The target is ComGD, a minor pilin of the competence type IV pilus of Staphylococcus aureus.

Target sequence: MSIFLLLTMTSKGLSNLRVIDDEANIISFITELNYIKSQAIANQGYINVRFYENSDTIKVIENNKIRFLKLKVGKIINVAKVDIIAFDKKGNINKFGSITIDNNNSIYRIIFHIEKGRIRYEKL

Starting antibody Fv: VH: EVQLVESGGGLVQPGGSLRLSCAASGFNFGYYEMHWVRKAPGKGLEWVARIDVPPRFTRYADSVKGRFTISADTSKNTAYLQMNSLRAEDTAVYYCSRGENTPFEPLDYWGQGTLVTVSS VL: DIQMTQSPSSLSASVGDRVTITCRASQDNFLYFAWYQEKPGKAPKLLIYSDSNLQSGVPSRFSGSRSGTDFTLTISSLQPEDFATYYCQQFYGFLFTFGQGTKVEIK

The site consists of strands and neighbouring loops, where target Y52, I61, I66 and F68 offer packing surface beside positively charged R50 and K59. Binder residues carry HC or LC for heavy or light chain, unprefixed residues are the target's, and numbering is sequential along each chain. All structures and binding outcomes here are computed, not measured.

Q: HC P55, in CDR-H2, rests against Y52 and T57. Does HC P55F leave binding unchanged?

A: No, predicted binding drops sharply, and the complex cannot be modelled reliably. Proline's compact, rigid ring probably shapes the loop to fit here. The starting design remains the parent sequence, the best so far, on which the next step builds.

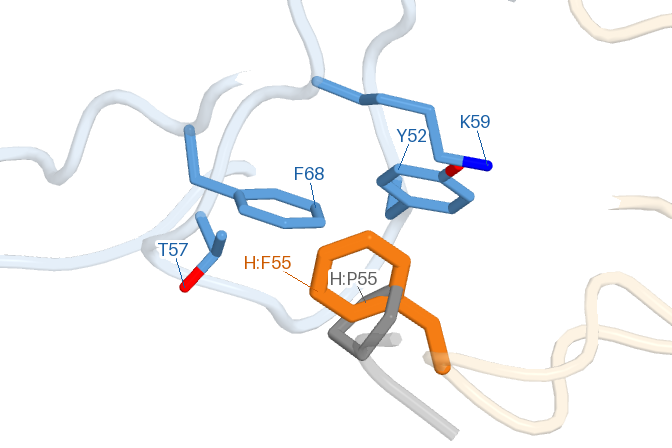
HC P55F with target Y52, T57, K59 and F68; close-ups show the old side chain gray, the new orange and target residues blue. Only one of the repeated predictions is pictured each time, with dashes for its possible hydrogen bonds; some don't hold up in repeat predictions, and the text doesn't count them.

Q: HC P54 touches F68 and makes a backbone hydrogen bond to K59. Where does HC P54E belong: stronger binder, weaker binder, or no change?

A: Stronger binder, by prediction, and it is carried forward. Glutamate keeps both contacts, while R50 gains a salt bridge from HC E33 and loses its packing with LC F94. Negative charge plausibly suits this basic patch.

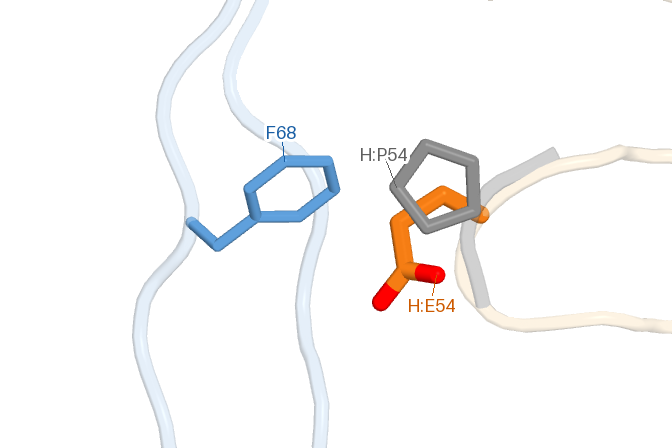
HC P54E beside target F68.

Q: HC E54 now meets K59 and F68, and HC F57 leans on Y52. Is HC E54D/F57Y a weaker or stronger partner?

A: Much weaker, the prediction suggests, with no dependable placement on the target. The shorter acid or the added hydroxyl could be responsible; this step cannot separate them.

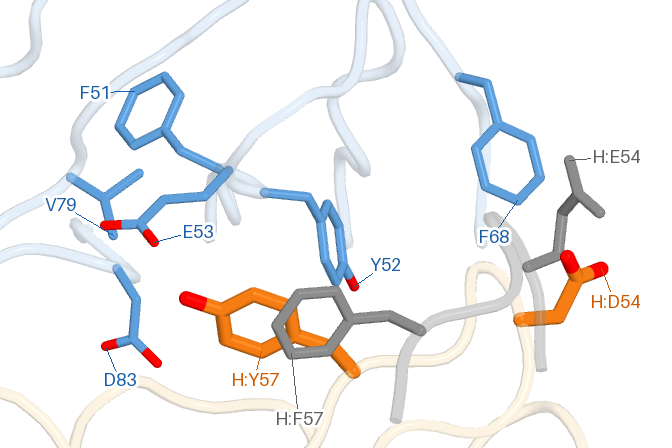
HC E54D/F57Y with target Y52, E53, F68 and D83.

Q: HC Y31, in CDR-H1, lies against I66. Would HC Y31D be a step backward?

A: Yes, modelled binding worsens. Aspartate only grazes I66, and HC P103 loses A86 and N94, although LC F30 picks up N94. A small acid may cover isoleucine less well than an aromatic ring does.

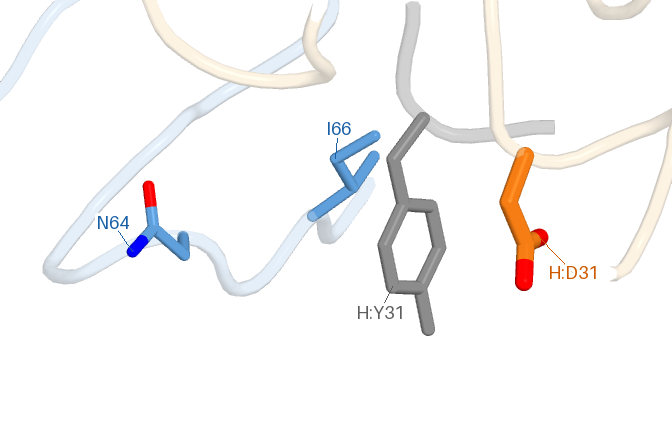
HC Y31D near target N64 and I66.

Q: The parent sequence still has HC Y31 on I66, while HC D108, in CDR-H3, has no lasting target contact. Would HC Y31D/D108P be expected to raise or lower binding?

A: Raise it greatly, most likely, and both replacements are kept. HC D31 packs against I66, HC P108 stays off the target, and HC N101 loses a hydrogen bond to R50. These contacts do not explain the gain. Since HC Y31D alone is unfavorable, proline makes the difference in this pairing, perhaps by steadying CDR-H3.

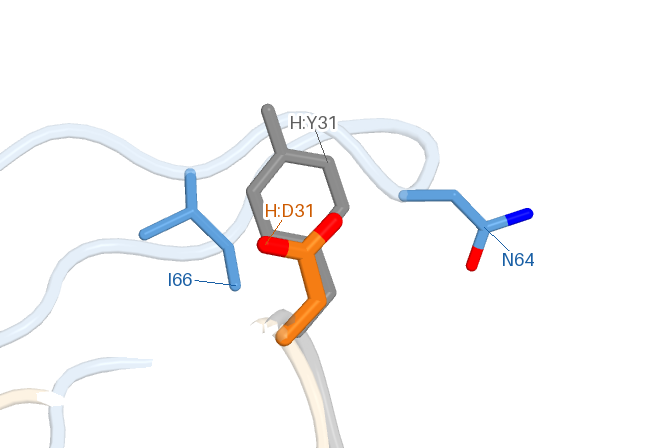
The HC Y31D half of the pair, with target N64 and I66.

Q: HC N101 touches I61 and makes a backbone hydrogen bond to N48; LC G93 skims A80, K81 and D83. Does HC N101Y/LC G93S leave binding unchanged?

A: No, computed binding falls steeply. Tyrosine spreads across I61, N64 and I66 but gives up the N48 bond, and serine only brushes A80 and D83. The ring's bulk or the loss of glycine's flexibility might disturb the fit.

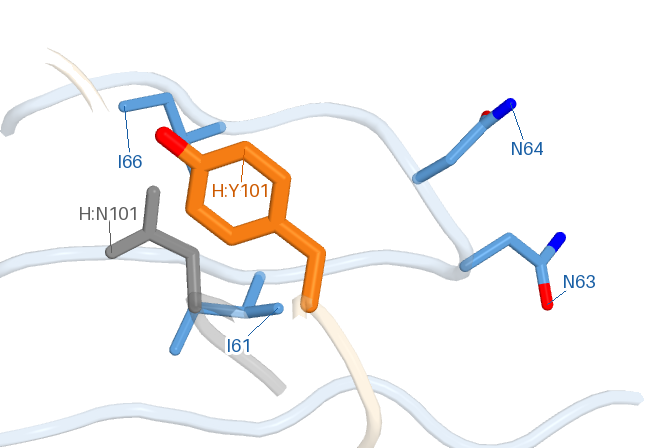
HC N101Y with target I61, N63, N64 and I66, the old binder overlaid on the new pose.

Q: Return to HC E54, which contacts K59 and F68. Which bin takes HC E54D alone: stronger, weaker, or no change?

A: No appreciable change is predicted, so glutamate stays. Aspartate keeps the K59 backbone bond but loses F68. Other shifts may balance out, including a new salt bridge from HC R50 to D83 and lost packing between LC F94 and Y52. Suspicion for the earlier paired loss falls on HC F57Y, although the parent sequence has since changed.

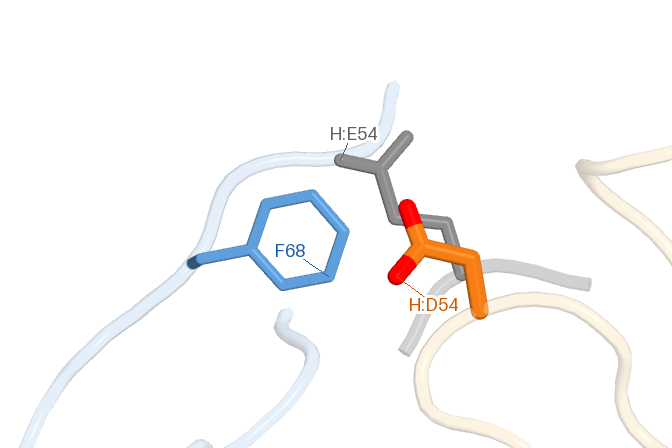
HC E54D beside target F68.

Q: HC F104 sits against Y46, A86 and N94, while LC F30 just reaches K95 and F96. Is HC F104I/LC F30M a weaker or stronger partner?

A: Weaker, it appears from the model. Neither new side chain holds a target contact, and LC N29 loses K81. Removing the well-packed HC ring is a plausible cause, but neither replacement is tested alone.

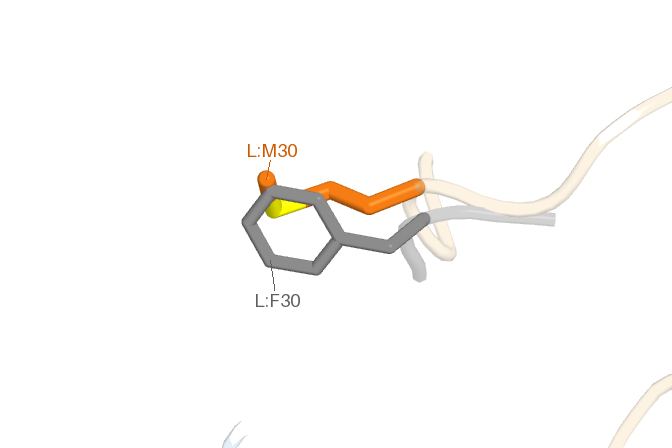
LC F30M, the old binder overlaid on the new pose, with no target residue near enough to draw.

Q: HC Y32 makes only glancing contact with N64. Would HC Y32T set this binder back?

A: Yes, predicted binding worsens. Threonine has no consistent target contact, and LC N29 again loses K81. The tyrosine may support the surrounding loops more than it grips the target.

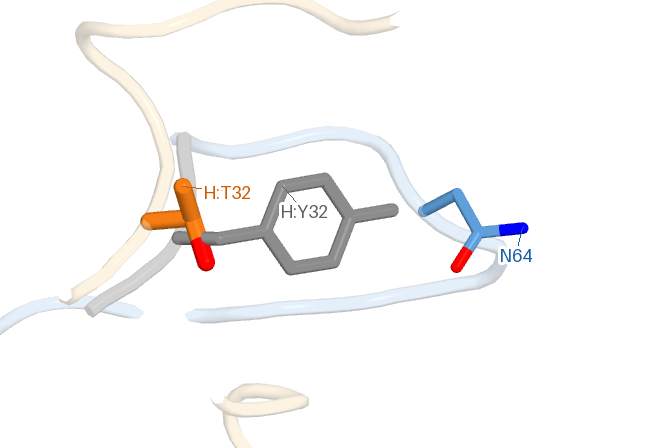
HC Y32T near target N64.

Q: HC P55 now nestles among Y52, T57 and F68. Should we expect HC P55D to raise or lower binding?

A: Lower it severely, in the prediction, and no credible binding arrangement emerges. With both an aromatic and an acid faring so poorly, proline's shape and backbone constraint seem to be what matters.

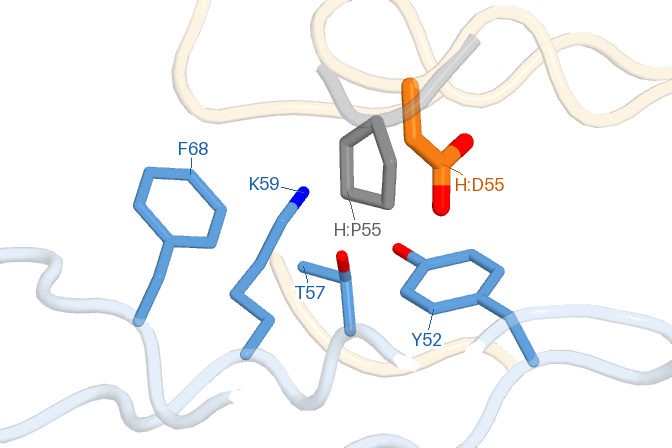
HC P55D overlaid on the earlier design's pose, with target Y52, T57, K59 and F68.

Q: LC F94, in CDR-L3, presses against Y52, V79 and D83. Does LC F94Y leave binding unchanged?

A: No, modelled binding goes up, and this becomes the parent sequence. Tyrosine hydrogen-bonds to the backbone of F51 and E53 while packing against E53, V79 and D83. Its hydroxyl probably anchors the ring to polar groups that phenylalanine cannot satisfy.

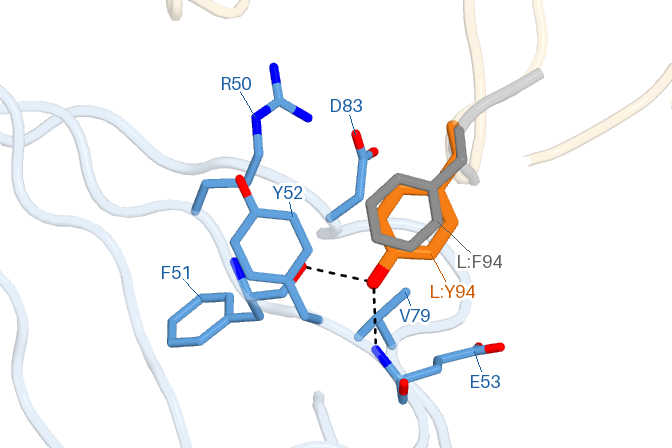
LC F94Y with target F51, Y52, E53, V79 and D83.

Q: HC N101 contacts N48 and I61, and LC F30 grazes K95. How would you sort HC N101D/LC F30Y: stronger, weaker, or no change?

A: Weaker binder, as computed. Yet aspartate keeps both contacts and adds salt bridges to R50 and K59, while tyrosine settles against F96. The contacts leave this loss unexplained.

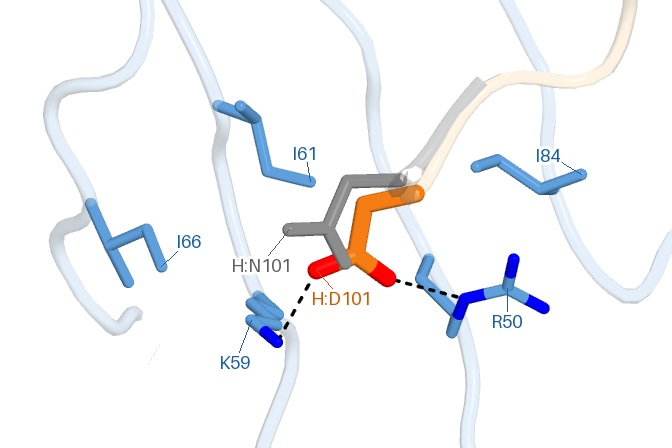
HC N101D with target R50, K59, I61, I66 and I84.

Q: Take the same asparagine, beside N48 and I61, by itself. Is HC N101D a weaker or stronger partner?

A: Weaker again, by prediction. Both salt bridges form, but among other shifts HC F104 loses A86 and N94, and the K59 backbone bond passes from HC E54 to HC D31. Burying a charge and rearranging its neighbours may cost more than the bridges return.

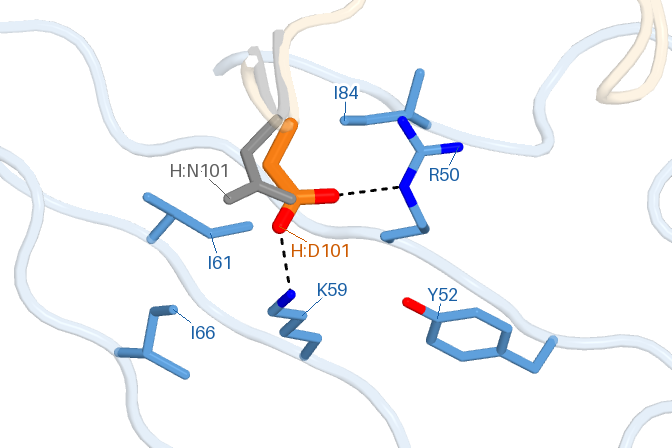
HC N101D alone, with target R50, Y52, K59 and I61.

Q: LC F30, in CDR-L1, scarcely reaches K95. Would LC F30Y alone be a step backward?

A: No, the prediction is more like standing still, and phenylalanine stays. Tyrosine only brushes K95 and F96, suggesting that this peripheral position has little use for a hydroxyl.

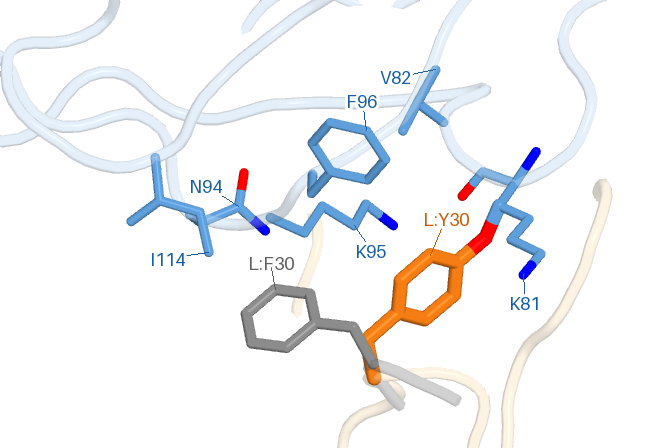
LC F30Y with target K81, N94, K95 and F96.

Q: HC T102 lightly touches N48, R50 and I84. Would HC T102G be expected to raise or lower binding?

A: Lower it, according to the model. Those light contacts persist, but HC F104 loses A86 and N94, even as HC E105 gains a salt bridge to R50. Glycine may loosen the loop that positions the ring.

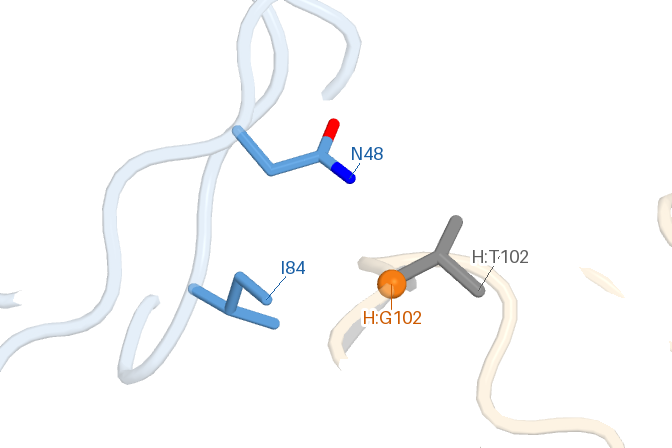
HC T102G with target N48 and I84.

Q: HC P106, also in CDR-H3, makes no sustained contact with the target. Does HC P106G leave binding unchanged?

A: No, predicted binding goes far down. Glycine stays off the target too, but the loop's contacts shift: HC N101 loses its N48 bond, and HC P103 trades I84 and A86 for R50. Proline probably holds these neighbours in register.

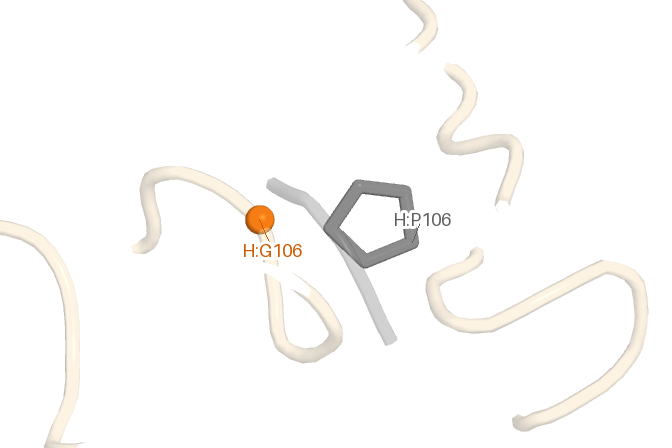
HC P106G, with no target residue near enough to draw.

The best design overall carries HC Y31D/P54E/D108P and LC F94Y. It is predicted to bind far better than the start, with a confidently modelled interface.

Final sequence: VH: EVQLVESGGGLVQPGGSLRLSCAASGFNFGDYEMHWVRKAPGKGLEWVARIDVEPRFTRYADSVKGRFTISADTSKNTAYLQMNSLRAEDTAVYYCSRGENTPFEPLPYWGQGTLVTVSS VL: DIQMTQSPSSLSASVGDRVTITCRASQDNFLYFAWYQEKPGKAPKLLIYSDSNLQSGVPSRFSGSRSGTDFTLTISSLQPEDFATYYCQQFYGYLFTFGQGTKVEIK

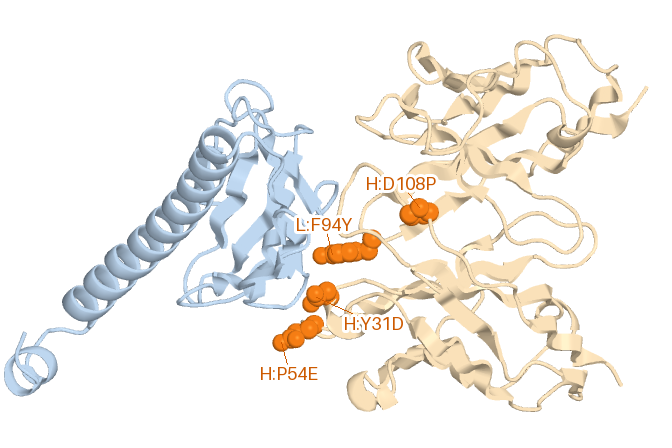
The final complex, with the target pale blue, the binder pale orange and side chains that differ from the start as orange spheres.

For this target, the predictions favor acids at HC E33 and HC D52 facing R50, and another at HC position 54 near K59. They favor compact HC P55 and aromatic HC F57 against Y52, and LC Y94, whose hydroxyl reaches the backbone of F51 and E53. In CDR-H3, they favor neutral HC N101 at N48 and I61, HC P103 on I84 and A86, and the HC F104 ring against Y46, A86 and N94, apparently supported by HC P106 and HC P108.

They argue against replacing HC P55, shrinking HC Y32, putting glycine at HC position 102 or 106, or charging HC position 101 for the sake of salt bridges. Loop shape seems to count for as much here as any added contact.